User: The target is an archaeal DUF4258 domain-containing protein, and the binder is an antibody Fv.

Target: MKITFTFHAEERLKKRKLLKEEVIEAIEHPDKTIKKHGSYYYQKNLGRGIIEVVCEKTEKSLNVITIYWL

Starting design: VH: EVQLVQSGAEVKKPGASVKVSCKASGYTFTDYIIHWVRQAPGQGLEWIGGINPDDGFTYYRRKFQGRVTMTADTSTSTVYMELSSLRSEDTAVYYCARYRDSDDDSGNGLAYWGQGTLVTVSS VL: DVQVTQSPSSLSASVGDRVTITCRSSQSLLNPLGYNGLSWYLHKPGKAPQLLIYDASTRESGVPDRFSGSGSGTDFTLTISSLQPEDFATYYCLQGKSNQMTFGQGTKVEIK

How does this design sit on the target?

Model: VH I33, H35, W47, Y59 and Y99, with VL N99 and M101, surround target F7. Aspartates in the VH loops pair with target R12, K14, K15 and R16 along the same helical stretch, while VL loops reach strand residues such as target E56 and I65. Numbering is sequential along each chain.

All structures and effects discussed here are a structural model's predictions, plausible but untested. Each variant is compared with the reference, the best design so far.

User: What happens with VH I33→R, VH N108→H and VL S98→M together?

Model: Predicted affinity falls. VH I33 lies against target F7, E10 and E11, VH N108 hydrogen-bonds to target H8, and VL S98 grazes F7. The variant cannot be placed reliably, and no single substitution can be blamed.

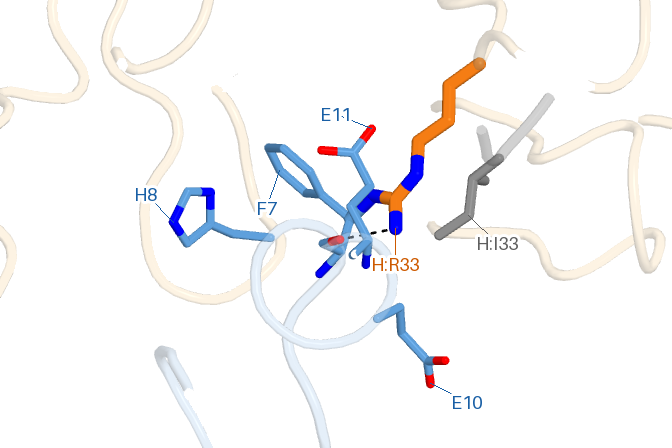
VH I33→R near target F7, H8, E10 and E11, with the old side chain gray, the new one orange and target residues blue. Here and below, any dashes link polar atoms that lie close in one sampled model; the text follows the consensus of the predictions, so the two can differ.

User: And VL N99→W?

Model: It underperforms in silico. The CDR-L3 asparagine rests against target F7. Tryptophan may be too bulky there, though the variant's pose is too uncertain to tell.

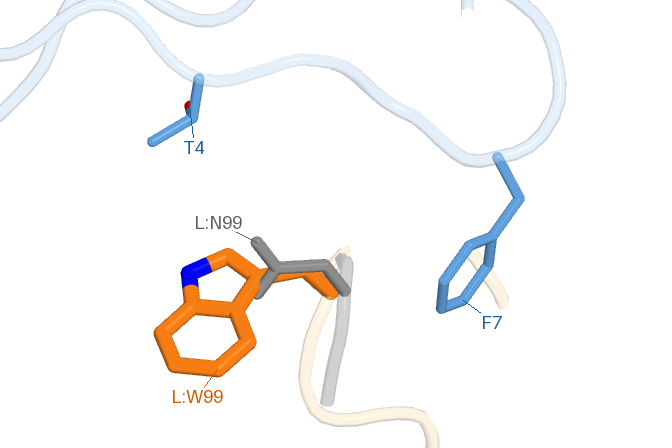
VL N99→W, overlaid on the reference pose, with target T4 and F7.

User: What does VH Y99→F do?

Model: Computed binding goes up, making this the reference. Either ring in CDR-H3 contacts target F7, so the hydroxyl seems dispensable here. VH N108 loses its hydrogen bond to target H8, and the contacts leave the gain unexplained.

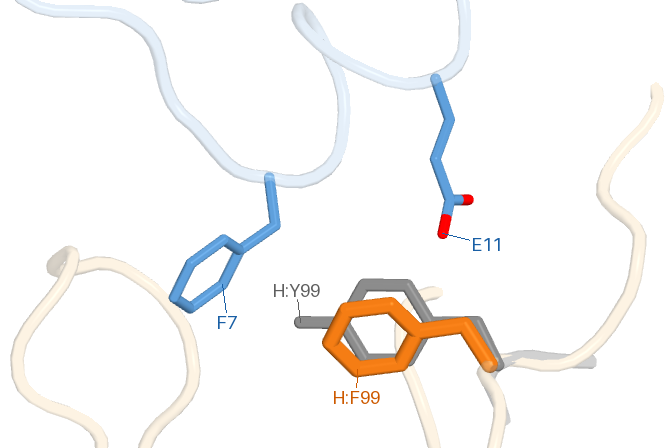
VH Y99→F beside target F7 and E11.

User: How about VL M101→W?

Model: Predicted affinity decreases sharply. The flexible methionine fits against target F7, where a rigid indole probably lacks room. No dependable pose emerges to confirm that.

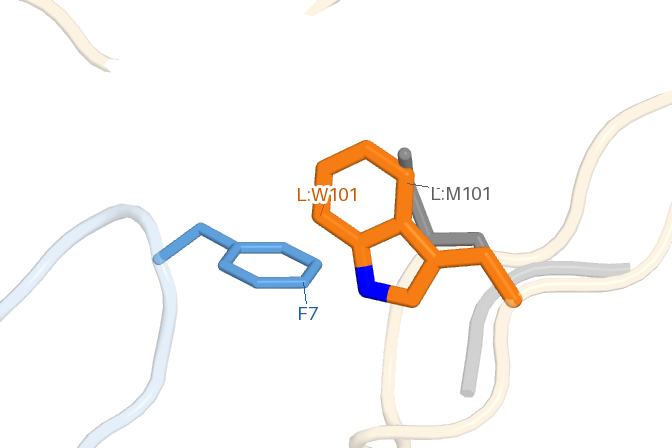
VL M101→W, overlaid on the reference pose, with target F7.

User: What about VH Y32→D?

Model: It is predicted to bind much worse. The CDR-H1 tyrosine covers target E11 and K15 and hydrogen-bonds to K15. Aspartate makes a salt bridge with K15 but brings negative charge near E11, and VH I33 and N52 lose contact with target E10. Repulsion and lost packing likely outweigh the new pairing.

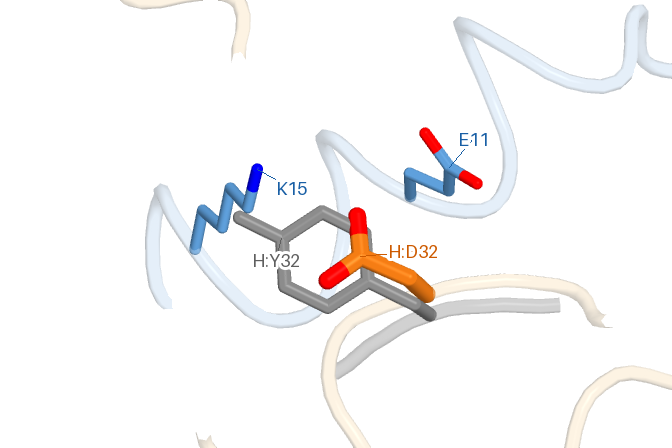
VH Y32→D beside target E11 and K15.

User: Suppose VH F99→K, D101→P and S102→N are combined?

Model: Computed binding goes down steeply, with no trustworthy pose. In the reference, VH F99 meets target F7, VH S102 hydrogen-bonds to target R12, and VH D101 makes no consistent contact. A buried lysine or a proline-distorted CDR-H3 could be responsible, but the effects cannot be separated.

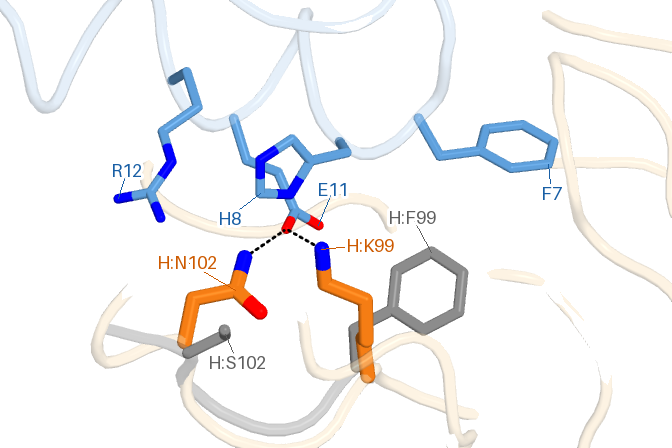
VH S102→N and F99→K with target F7, H8, E11 and R12.

User: And VH D105→N?

Model: Predicted affinity decreases. The CDR-H3 aspartate hydrogen-bonds to target H8 and T66 and forms a salt bridge with R16. Asparagine keeps only T66, and VH S102 loses a hydrogen bond to target R12. Since the two side chains are similar in shape, the charge appears to matter.

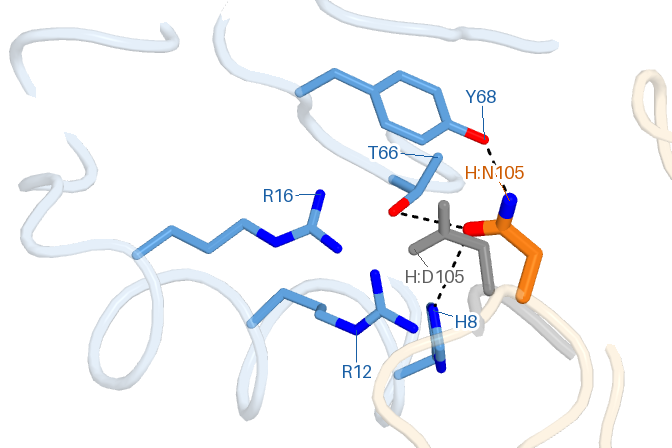
VH D105→N among target H8, R12, R16, T66 and Y68.

User: How does VH S102→W fare?

Model: It underperforms badly in silico. Serine bonds to target R12 through both backbone and side chain. The tryptophan variant has no clear placement, perhaps because the large ring crowds the loop away from the helix.

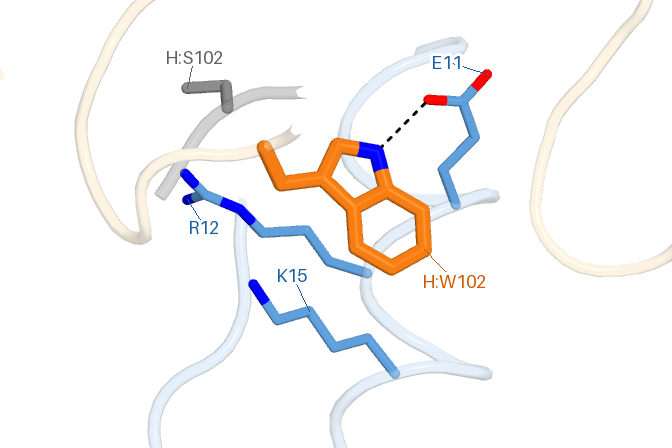
VH S102→W near target E11, R12 and K15.

User: What about VH F57→K, VH F99→Y and VL Q100→N?

Model: Predicted affinity rises greatly, and all three enter the reference. VH K57, like the phenylalanine, only brushes target E10 and K20, but nearby VH D55 gains a salt bridge to K20. The restored VH Y99 contacts target E11 as well as F7, and VL N100 comes just within reach of F7. Lysine may ease the repulsion between VH D55 and target E10, although no variant isolates it.

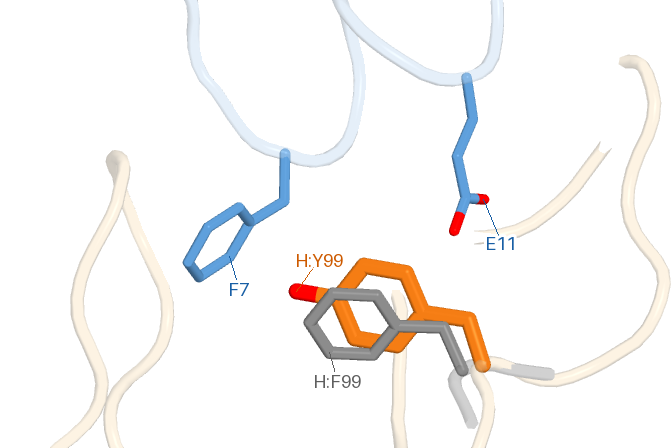
VH F99→Y beside target F7 and E11.

User: And VH H35→Y, VH D55→W and VL L33→W?

Model: This combination is predicted to bind far worse. In the reference, VH H35 touches target F7, VH D55 pairs with target K20, and VL L33 leans on target V54. Enlarging all three may overfill the interface, but the new contacts cannot be established.

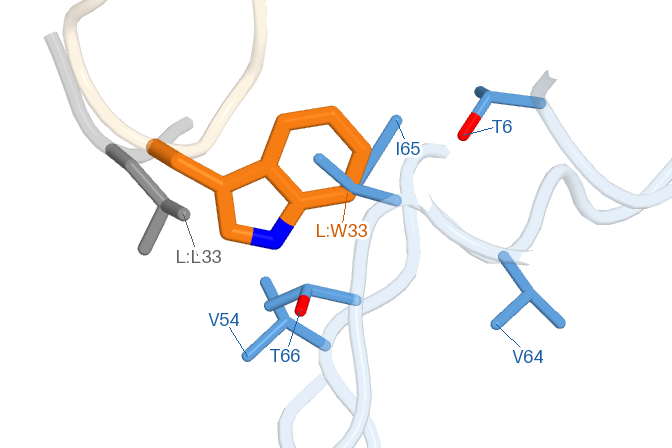
VL L33→W, overlaid on the reference pose, with target T6, V54, V64, I65 and T66.

User: What comes of VH S102→D, VL K97→Y and VL N100→Q?

Model: Computed binding goes down a long way. VH D102 forms a salt bridge with target R12 but loses serine's backbone bond to K15. VL Y97 trades lysine's salt bridge with target E56 for a hydrogen bond and packing, while VL position 100 still skims target F7. Losing the E56 charge pair may be costly, though the blame could be shared.

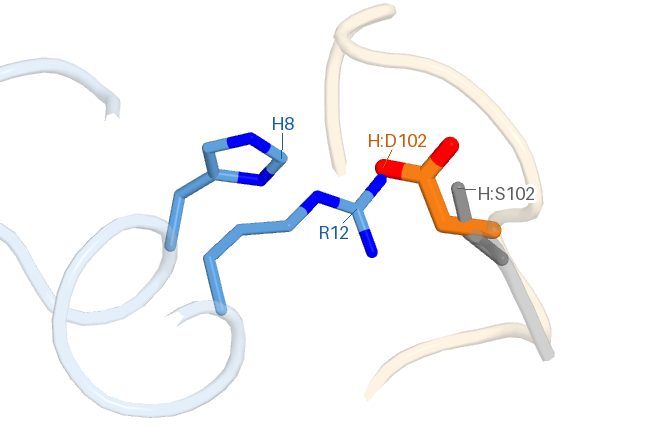
VH S102→D near target H8 and R12.

User: How about VH D105→Q?

Model: Predicted affinity falls sharply. Aspartate's links to target H8, R16 and T66 give way to a faint touch on H8. Together with the asparagine result, this suggests that the site favors a short, negative side chain.

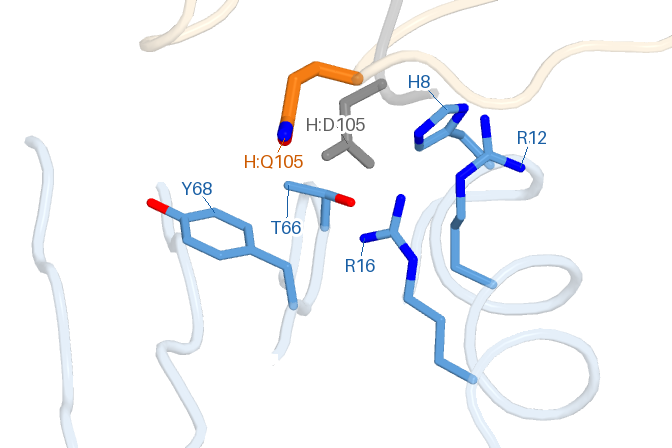
VH D105→Q among target H8, R12, R16, T66 and Y68.

User: And VH S102→Q?

Model: It is predicted to bind worse. Glutamine still bonds to target R12 and K15 and adds contact with E11, but the backbone bond to R12 disappears, as does the packing of VH D105 against target H8. A small residue probably lets the loop seat better.

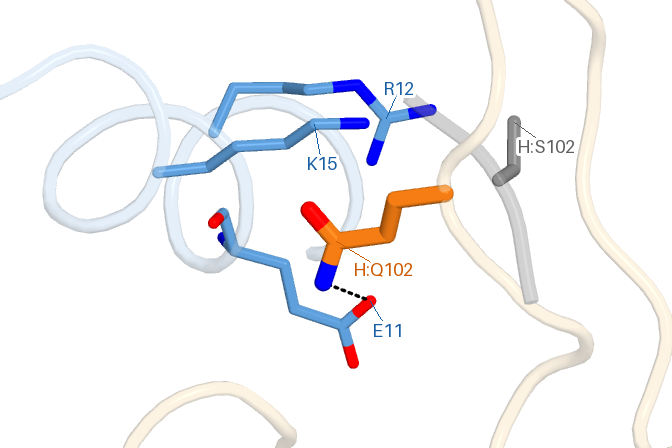
VH S102→Q near target E11, R12 and K15.

User: What does VH Y99→N do?

Model: It brings a large decrease in predicted affinity. Tyrosine presses against target F7 and E11, whereas asparagine hardly reaches E11. VH S102, VH D105 and VL S98 also lose contacts. Since phenylalanine works here too, the aromatic ring is probably what counts.

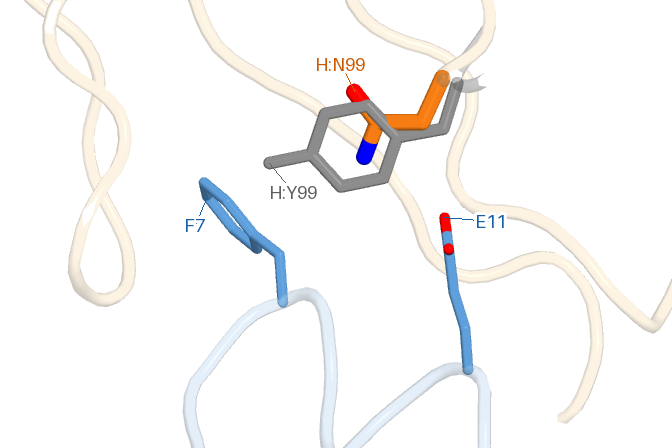
VH Y99→N beside target F7 and E11.

User: What about VL N100→V?

Model: Computed binding is essentially unchanged, so the reference keeps asparagine. Both side chains merely graze target F7, which may explain the tolerance.

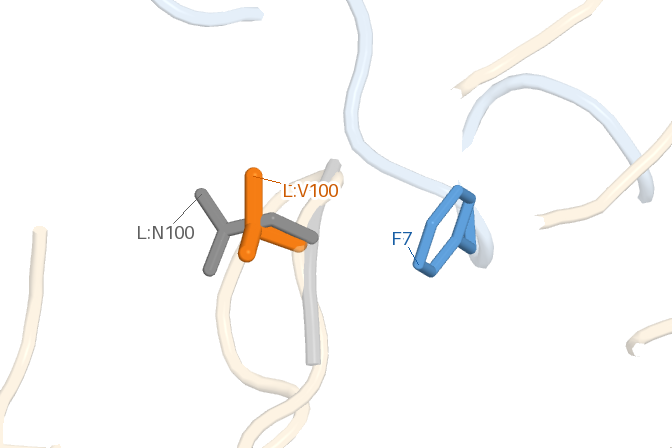
VL N100→V near target F7.

User: And VL S98→Y?

Model: It outperforms the reference in silico and replaces it. The backbone hydrogen bond to target F7 persists. Where serine hydrogen-bonds to target N63, tyrosine lies against that residue and bonds to target E56. Its longer reach seems to suit this strand surface.

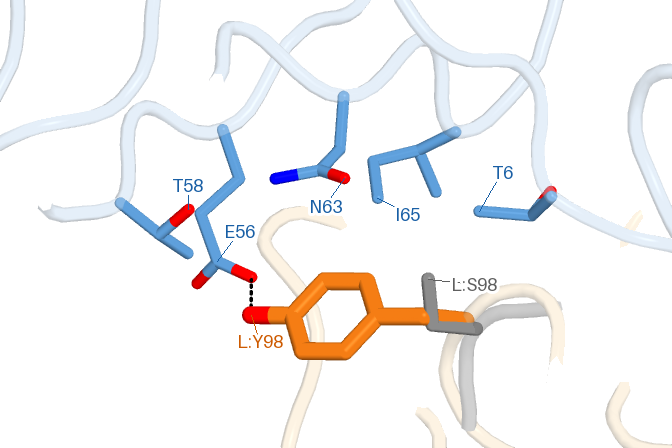
VL S98→Y with target T6, E56, T58, N63 and I65.

User: How does VH S106→W fare?

Model: Predicted affinity falls. Serine scarcely meets target H8, while tryptophan packs against H8 and I65, and VH N108 regains its bond to H8. However, VH D54 loses packing against target K14 and VH S102 loses a hydrogen bond to target R12, so the added bulk may shift the fit elsewhere.

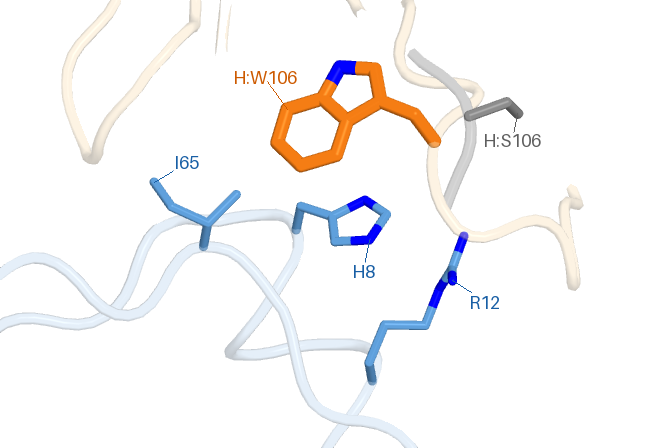
VH S106→W near target H8, R12 and I65.

User: Which design is best overall?

Model: The design carrying VH F57→K, VL S98→Y and VL Q100→N, which is predicted to bind far better than the start and has a confidently modelled interface.

Final design: VH: EVQLVQSGAEVKKPGASVKVSCKASGYTFTDYIIHWVRQAPGQGLEWIGGINPDDGKTYYRRKFQGRVTMTADTSTSTVYMELSSLRSEDTAVYYCARYRDSDDDSGNGLAYWGQGTLVTVSS VL: DVQVTQSPSSLSASVGDRVTITCRSSQSLLNPLGYNGLSWYLHKPGKAPQLLIYDASTRESGVPDRFSGSGSGTDFTLTISSLQPEDFATYYCLQGKYNNMTFGQGTKVEIK

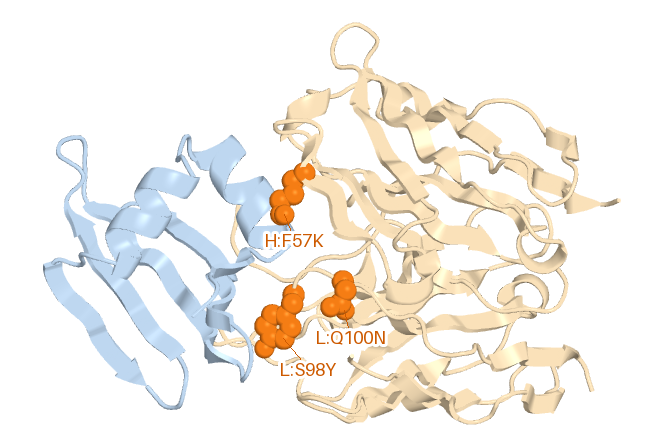
The final complex, with the target pale blue, the binder pale orange and side chains that differ from the start as orange spheres.

User: What does this target want from a binder?

Model: The predictions favor a snug pocket around target F7, with an aromatic ring at VH 99 supported by VH I33, H35, W47 and Y59 and VL N99 and M101. Along the helix, they favor aspartate at VH 105 facing target R16, a small serine at VH 102 beside R12, and tyrosine at VH 32 over E11 and K15. VH D31, D54, D55 and D103 supply further negative charge for the target's lysines. On the strands, the best design meets target E56 with VL K97 and Y98.

The predictions argue against tryptophan at VL 99 or 101 and VH 102 or 106, a neutral amide at VH 105, and an acid at VH 32. A new contact often fails to raise computed binding when existing ones are lost with it.